# Swapping side chains on a minibinder for a nucleotidyltransferase domain-containing protein

Target, a nucleotidyltransferase domain-containing protein (possibly just one domain): MVERSRRPHAQDGRQEAEEVISRIVKVIEQRYRPESIILFGSHAYGTPTEESDIDLLIVKRTRKPFHERYAEVSGLIRDVRRGWAVSTFVISPSELRERLRMGDQFLTEVMSRGRRLYGPEGVPPAG

Starting minibinder, 63 residues: MSRRERRMKRILQFFFRMEERIFRRMSREEIIRELRKFLREMYDGVDDEELLEVIEEFLREIQ

Co-folded model of the target and the binder:
């Protein structure tokens, strides 16, 4: 009489996060069409848990105000993030180059330690 | 501070710095209104008091 249905165990949290990340990246790639997508934070270079935020830097050619960029991406991923908290930061290629030249510590860390999930040509080489 | 609040502040820092030239021309009240609008687009269902608390703390930190 003691049956146990097969439920995900704690070890599967990392695997579930990677599956969600993959789906999010695919939706962004297909519907937003950015130059590149970089994963950073605990899921890229830390010890993530099931409650860890998924942090994405999205490089996209655009002149829209920053809040509109965020709103657009947030809307696209709402149905595929499955309750995971996702932070998306959208920056244009020129903005990224300028901030890196200025020594922006946050973006320098993201570009040096982050995991590129999409876009081999999304971030042009610095001059 | 909670993980969500820390994330909100990181997003505010990024947004504020990317739009600095626009925010420089605004009063403090106008800045708060824009940051609140920005966060509400990202955090539907979060208490307005929490949003304002995060914004006030962020602005205090950047002086």
């Amino acid at each position: 009489m003691v049956e146990r249905s097969r439920r995900p165990h704690a070890q599967d949290g990392r695997q579930e996060a990677e599956e969600v990340i993959s789906r999010i990246v695919k939706v962004i790639e297909q519907r937003y069409r950015p130059e590149s997508i970089i994963l950073f934070g605990s899921h890229a270079y830390g010890t993530p848990t099931e409650e860890s935020d998924i942090d994405l830097l999205i490089v996209k050619r655009t002149r829209k105000p920053f809040h509109e960029r965020y709103a657009e991406v947030s809307g696209l991923i709402r149905d595929v993030r499955r309750g995971w908290a996702v932070s998306t930061f959208v920056i244009s290629p020129s903005e990224l180059r300028e901030r890196l030249r200025m020594g922006d510590q946050f973006l320098t860390e993201v570009m040096s330690r982050g995991r590129r999930l999409y876009g081999p040509e999304g971030v042009p080489p610095a001059g | 501070m909670s993980r969500r609040e820390r994330r909100m502040k990181r997003i505010l820092q990024f947004f504020f710095r990317m739009e600095e030239r626009i925010f420089r021309r605004m009063s403090r009240e106008e800045i708060i209104r824009e940051l609140r609008k920005f966060l509400r687009e990202m955090y539907d269902g979060v208490d307005d008091e929490e949003l304002l608390e995060v914004i006030e703390e962020f602005l205090r930190e950047i002086q």

The target site combines strand residues (D55, L57, V86 through I91), helical residues including F66, H67, Y70 and R99, and loop residues such as E51 and D53. It offers both hydrophobic surface and charged groups.

On binder helix 1, R10 forms a salt bridge with target D55, and F14 rests against target L57, F66, F89 and F106. Binder F15, M18 and E19 also meet target F66, with M18 reaching I91. From helix 2, F38 lies on target F66 and H67, and M42 on target Y70.

All structures and binding outcomes here are computed, not measured in a lab. Each trial makes its swaps on the current lead, initially the starting design.

## Trial 1: R3K, E41R

By the model's reckoning, this variant binds about as well as the current lead. Binder position 3 loses a faint touch on target E51, while R41 gains contact with target H67. Neither change seems to matter much, and the lead stays.

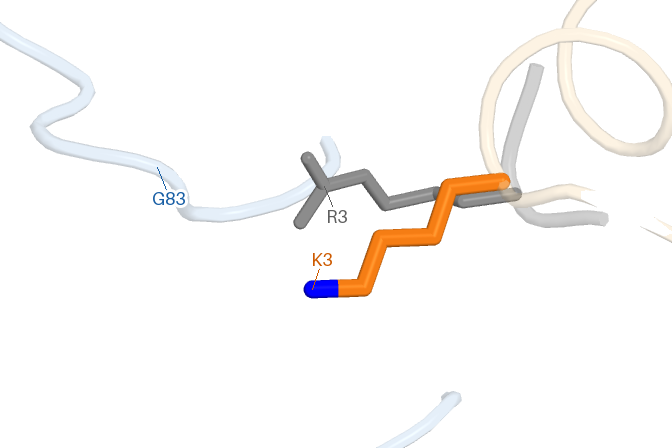
R3K near target G83, with the old binder laid onto the new pose (old side chain gray, new one orange, target residues blue). These views use one predicted model apiece and draw its polar contacts as dashes; a bond that most other predictions lack is treated as absent in the text.

## Trial 2: R10V, E19I, F38L

With these swaps, recognition of the target is predicted to deteriorate. The model cannot place the binder reliably, so there are no new contacts to read. Valine cannot keep R10's salt bridge to target D55, and L38 takes an aromatic ring away from target F66 and H67. Either could contribute.

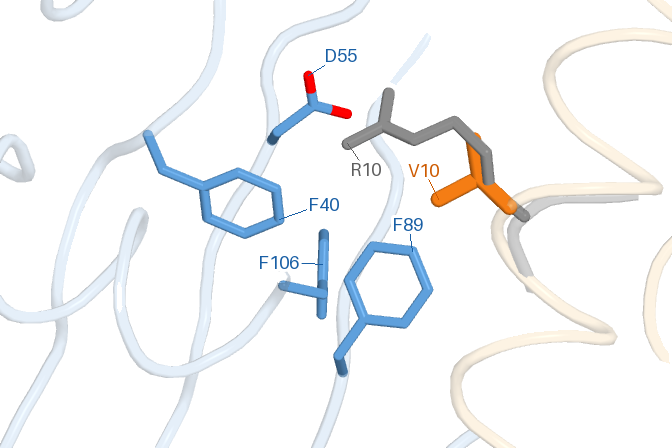
R10V with target F40, D55, F89 and F106.

## Trial 3: F14N, E19R, F38Y

Relative to the current lead, this set seems to disfavor complex formation in the model, and no dependable pose emerges. I suspect binder N14, a small polar residue where a ring lay among hydrophobic target side chains. However, all three swaps alter neighbors of target F66.

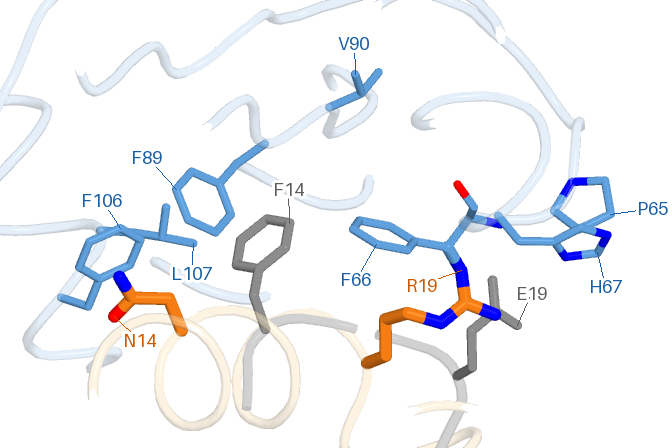
F14N and E19R with target residues including F66, H67, F89 and F106.

## Trial 4: M18L, E19H, E41D

Predicted call: little effect on binding. Binder L18 keeps target I91 and trades F66 for E95, H19 only grazes target F66, and D41 reaches target H67. Leucine preserves methionine's hydrophobic character, which may be why it is tolerated. The lead is unchanged.

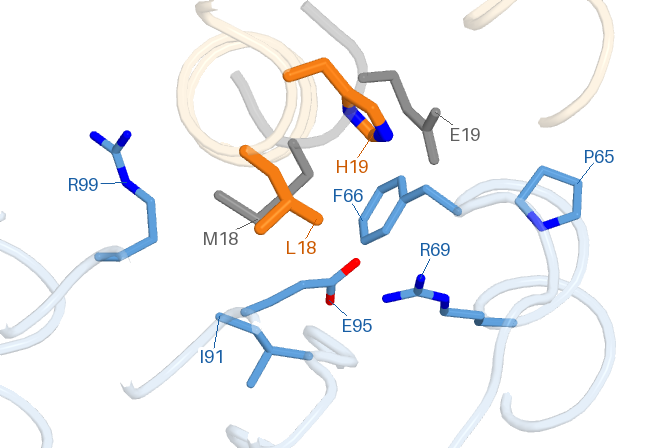
M18L and E19H with target residues including F66, I91 and E95.

## Trial 5: R7K, F14K, M18D

Owing to these swaps, the modelled complex weakens, and its arrangement becomes uncertain. Binder F14 and M18 both covered hydrophobic target surface. Burying charges there means stripping away their water, a likely cost.

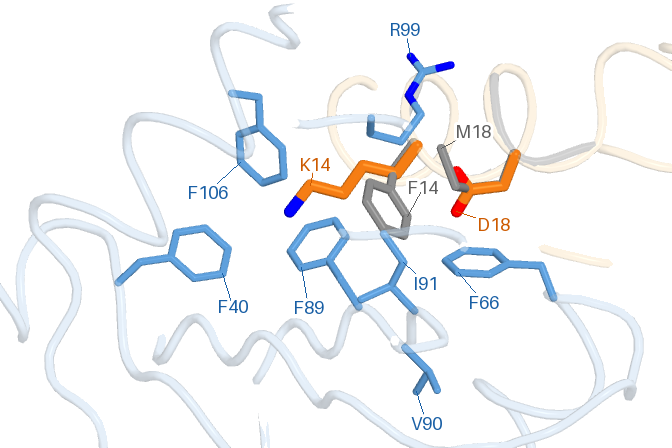
F14K and M18D, laid onto the earlier pose, with target residues including F66, F89 and I91.

## Trial 6: R10Y, F14L, E19L

The model reckons this a weaker binder than the current lead and finds no convincing placement. Binder Y10 has no positive charge for target D55, and L14 is greasy but lacks phenylalanine's broad face. Adding hydrophobic residues does not appear to be enough.

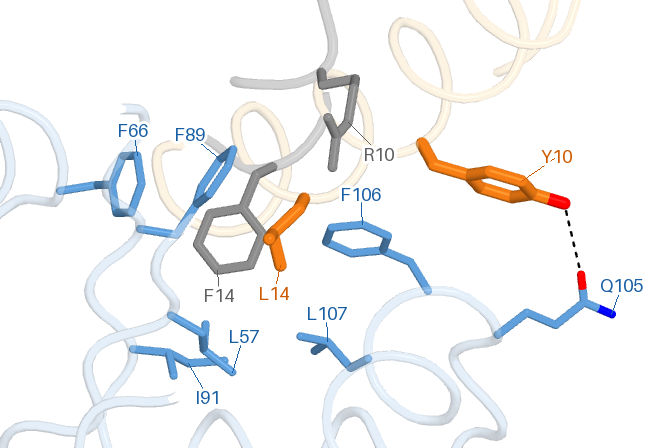
F14L and R10Y with target residues including L57, F66, F89 and F106.

## Trial 7: R7W, M18Q

Should these swaps be made, recognition is expected to worsen, with the pose left unresolved. Binder R7 only brushed target D53 and A85 through S87, where a rigid tryptophan may fit poorly. Q18 also brings a polar amide to where methionine met target F66 and I91.

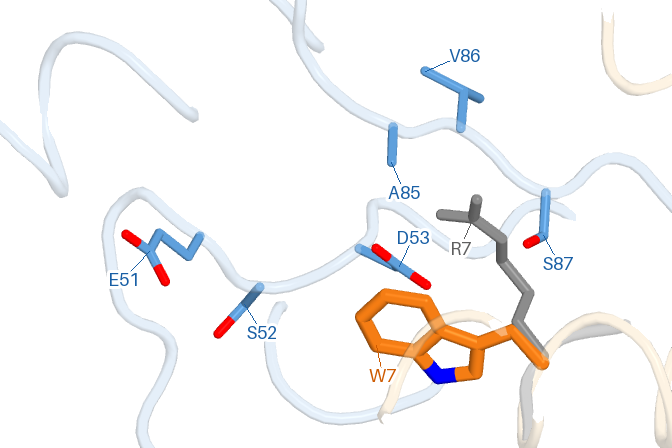
R7W, laid onto the earlier pose, with target residues including D53, A85, V86 and S87.

## Trial 8: R10F, E19P, E41R

Against the current lead, this combination looks unfavorable for the predicted complex, which has no trustworthy pose. Binder F10 cannot pair with target D55, and proline at 19 may disrupt helix 1. E41R was tolerated in trial 1, making it the least likely cause.

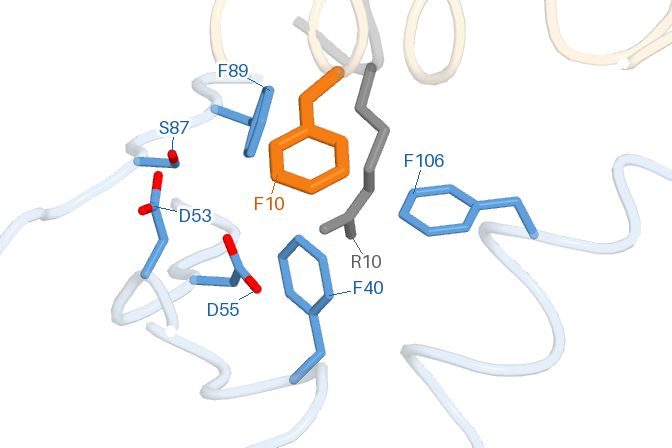
R10F with target residues including D53, D55 and F89.

## Trial 9: R3K, R7G, F14L

Predicted call: reduced binding, without a settled pose. R3K was tolerated earlier, which points toward the other swaps. Glycine at binder position 7 can loosen a helix, and L14 again removes the ring from among the target's phenylalanines.

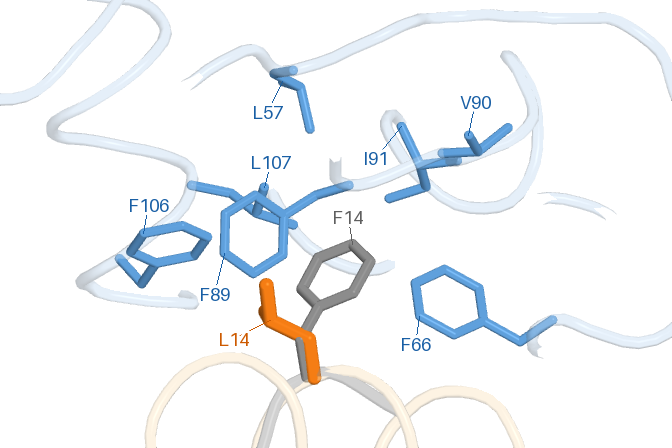
F14L, laid onto the earlier pose, with target residues including L57, F66, F89 and F106.

## Trial 10: R3T, R10E, E19R

With these swaps the computed complex weakens, and the binder's position is unclear. R10E replaces the salt-bridge partner of target D55 with another negative charge. Repulsion is a plausible explanation, though it is not tested alone.

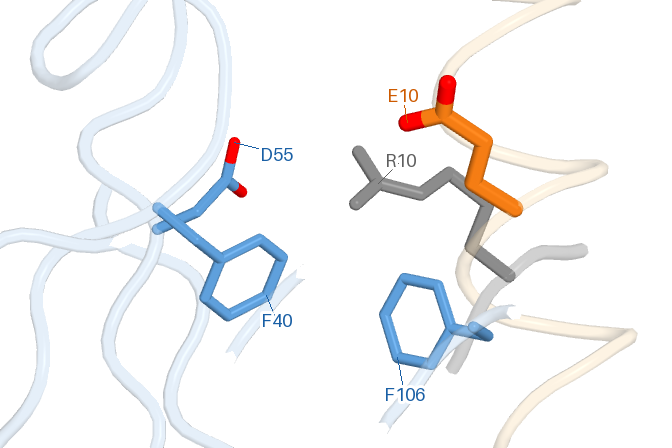
R10E with target F40, D55 and F106.

## Trial 11: R17N, E19A, M42Q

By the model's reckoning, this variant roughly matches the current lead, though in a shifted pose. Binder Q42 leaves target Y70 for S87 and a hydrogen bond to the T88 backbone. N17 makes a backbone hydrogen bond with target R99, and A19 still meets target F66.

Binder E41 and D44 gain salt bridges to target R78 and R81 respectively, and binder Y43 hydrogen-bonds to target D53. The new polar contacts bring no clear net gain, so the lead stays.

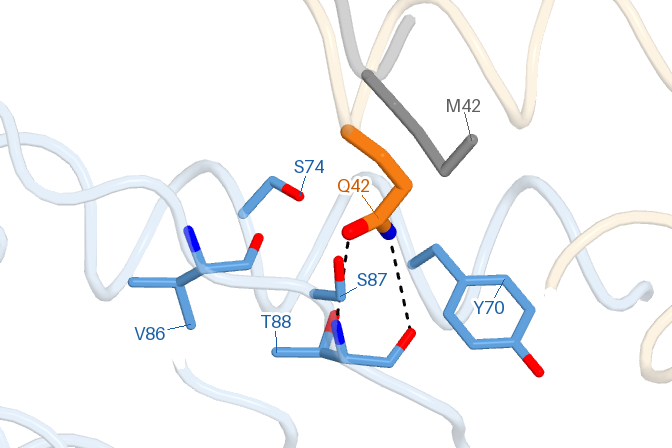
M42Q with target residues including Y70, S87 and T88.

## Trial 12: R10H, M18W

Make these swaps, and predicted recognition continues much as before. Binder H10 sits against target D55, with a hydrogen bond replacing the salt bridge. W18 keeps target F66 and I91 and adds a backbone hydrogen bond with R99. Position 18 apparently has room for a large ring, but the lead holds.

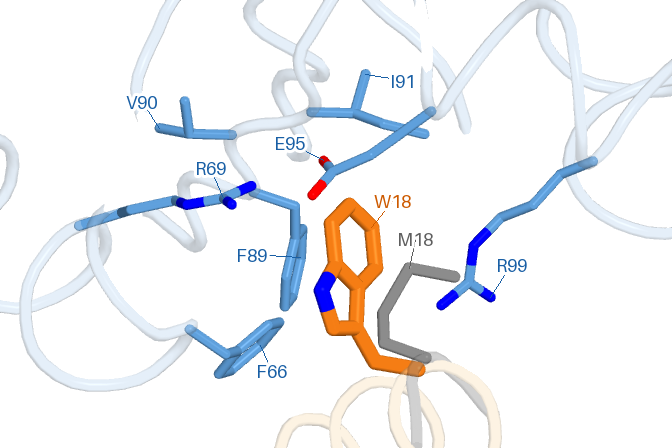
M18W, with the old binder laid onto the new pose, beside target residues including F66, I91 and R99.

## Trial 13: R7K, F14Y, M18R

Relative to the current lead, this set seems to hinder modelled complex formation, leaving no credible pose. Binder Y14 keeps the ring but adds a hydroxyl, and R18 brings charge toward target F66 and I91. Both may be too polar for this patch.

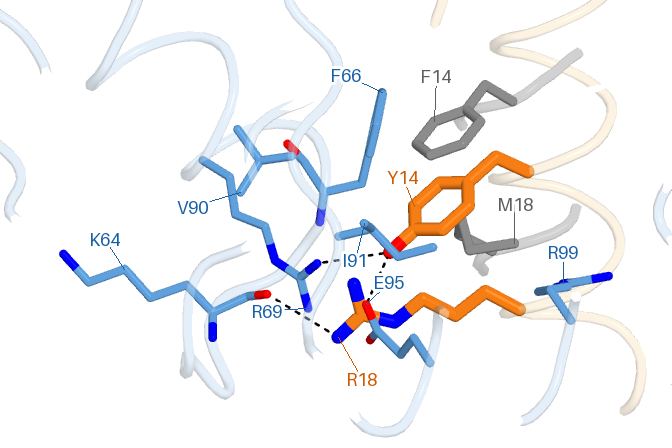
F14Y and M18R with target residues including F66, V90, I91 and R99.

## Trial 14: R7A, F14A

Predicted call: weaker binding, and the model cannot settle on a placement. Alanine suits helices, so lost contact is likelier than lost helicity. Binder R7 touched the target only lightly, which makes the missing F14 ring the stronger suspect.

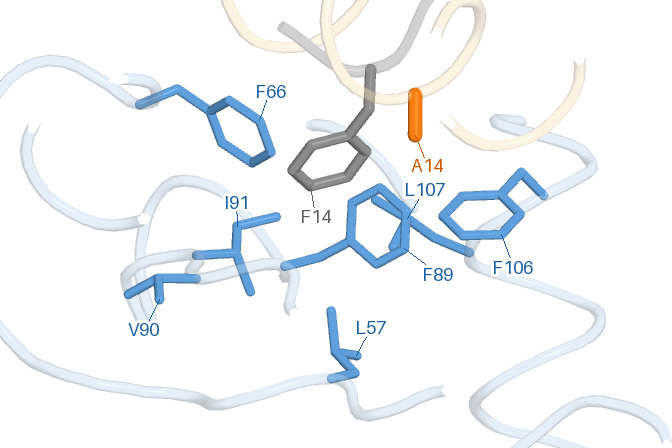
F14A with target residues including L57, F66, F89 and F106.

## Trial 15: R3H, R10K, F15L

Under these swaps, the predicted complex holds about as before. Binder H3 skims target E51, as arginine did. K10 loses the bridge to target D55 and just grazes F89, while L15 contacts target F66 and H67. The salt bridge therefore seems dispensable in this combination. The starting design remains the lead.

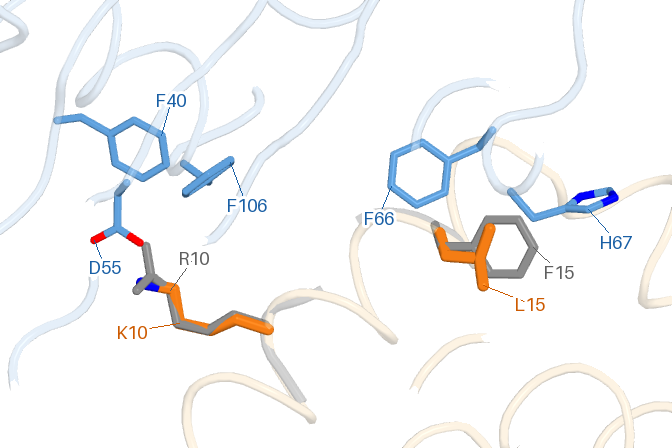
R10K and F15L with target residues including D55, F66 and H67.

## Trial 16: R10K, E41K, D47S

The model reckons this a stronger binder than the current lead. Binder K10 bridges to both D53 and D55 on the target and lies against F89, so its charged tip and hydrocarbon stem each find a partner. K41 gains target H67, binder R3 settles on target A85, and loop residue S47 has no lasting contact.

R10K made no such bridges in trial 15, so context appears to matter. Removing two acidic binder residues may also help. All three swaps carry forward.

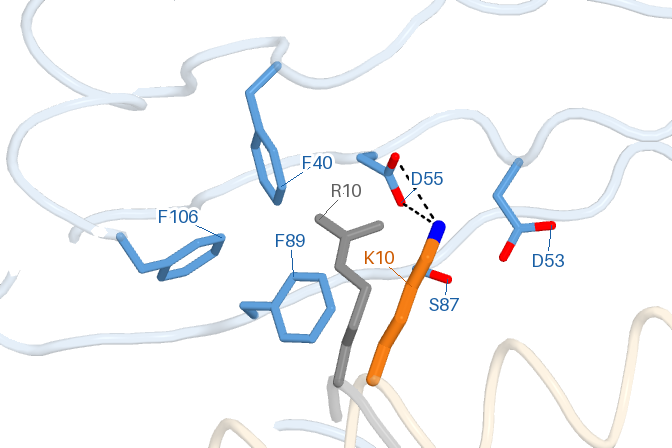
R10K with target residues including D53, D55 and F89.

## Trial 17: I11Q, E19Q

Should these swaps be made, recognition is predicted to improve greatly. Binder I11 rested on target Y70. Q11 keeps that contact, adds F89 and hydrogen-bonds to the T88 backbone, plausibly because its amide can reach a polar strand group that isoleucine cannot satisfy.

Binder position 19, out of steady contact in the lead, now brushes target F66. Binder R7 gains target D53, while R3 loses target E50 and A85, and M18 loses target E95. Q11 is the more obvious explanation, but it is not isolated. Both swaps join the lead.

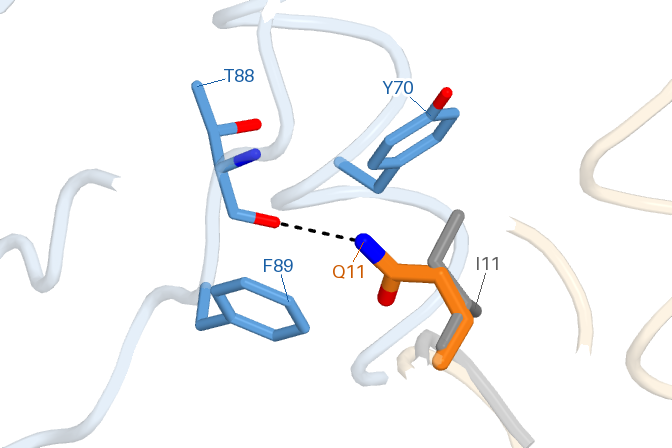
I11Q with target Y70, T88 and F89.

## Trial 18: F15Y, M42L, Y43F

Relative to the current lead, these swaps seem to favor the modelled complex. Their own partners do not change: binder position 15 stays on target F66, 42 on target H67 and Y70, and loop position 43 only just reaches Y70. Those contacts do not explain the gain.

Further away, binder R3 regains target A85 and its hydrogen bond to the E50 backbone, and R6 bonds to the target's E51 backbone. A subtle reseating of helix 1 is possible. All three swaps are kept.

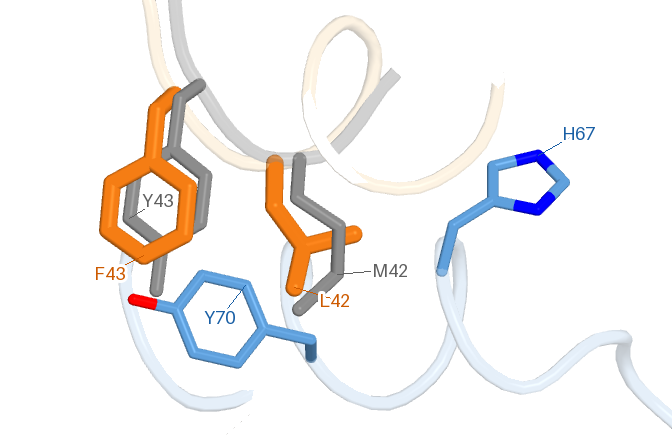
M42L and Y43F with target H67 and Y70.

## Trial 19: R6N, K10N, F14Y

Predicted call: sharply reduced binding. Binder N6 loses the hydrogen bond to target E51, and N10 keeps target F89 but loses the bridges to D53 and D55. Y14 stays on target F66 and F89 and hydrogen-bonds to the V90 backbone.

Binder R3 gains a bond to the target's E51 backbone but leaves A85, while R17 loses target F106 and F38 loses target F66. Removing positive charge near the target's acidic residues probably hurts, though Y14 may contribute. None of these swaps is kept.

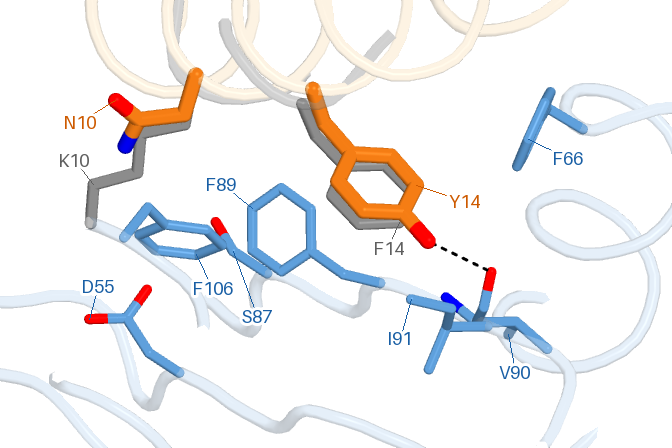
F14Y and K10N with target residues including D55, F66, F89 and V90.

## The final design

The best design comes from trial 18 and carries R10K, I11Q, F15Y, E19Q, E41K, M42L, Y43F and D47S. It is predicted to bind far better than the start, with a confidently modelled interface.

Final sequence: MSRRERRMKKQLQFYFRMQERIFRRMSREEIIRELRKFLRKLFDGVSDEELLEVIEEFLREIQ

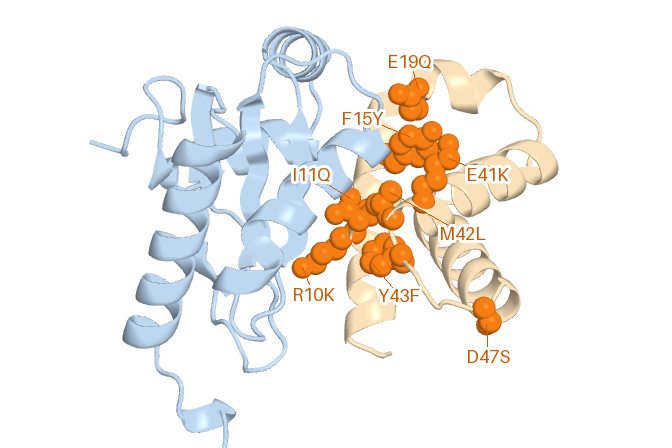
The final complex, with the target pale blue, the binder pale orange and side chains that differ from the start as orange spheres.

## What this target wants

The predictions favor a hydrophobic center on binder helix 1. Keep phenylalanine at 14, against target F66, F89 and V90: every variant replacing it fares worse, although always alongside other swaps. Position 18 suits methionine, leucine or tryptophan near target I91. Binder Y15 and F38 cover target F66, while L42 covers target H67 and Y70.

Around that center, the predictions favor well-placed polar groups. These are lysine at 10 for target D53 and D55, glutamine at 11 for the target's T88 backbone, and arginines at 3, 6 and 7 along the E50 to D53 loop. In the final model, binder R17 and E20 also engage target R99, and R21 pairs with target E98, though their individual value is not established.

Avoid shrinking or adding polarity to position 14, polar or charged residues at 18, acidic or hydrophobic residues at 10, and proline or glycine within helix 1. These preferences all come from combined swaps, so they are inferences from the predictions that still need testing one at a time.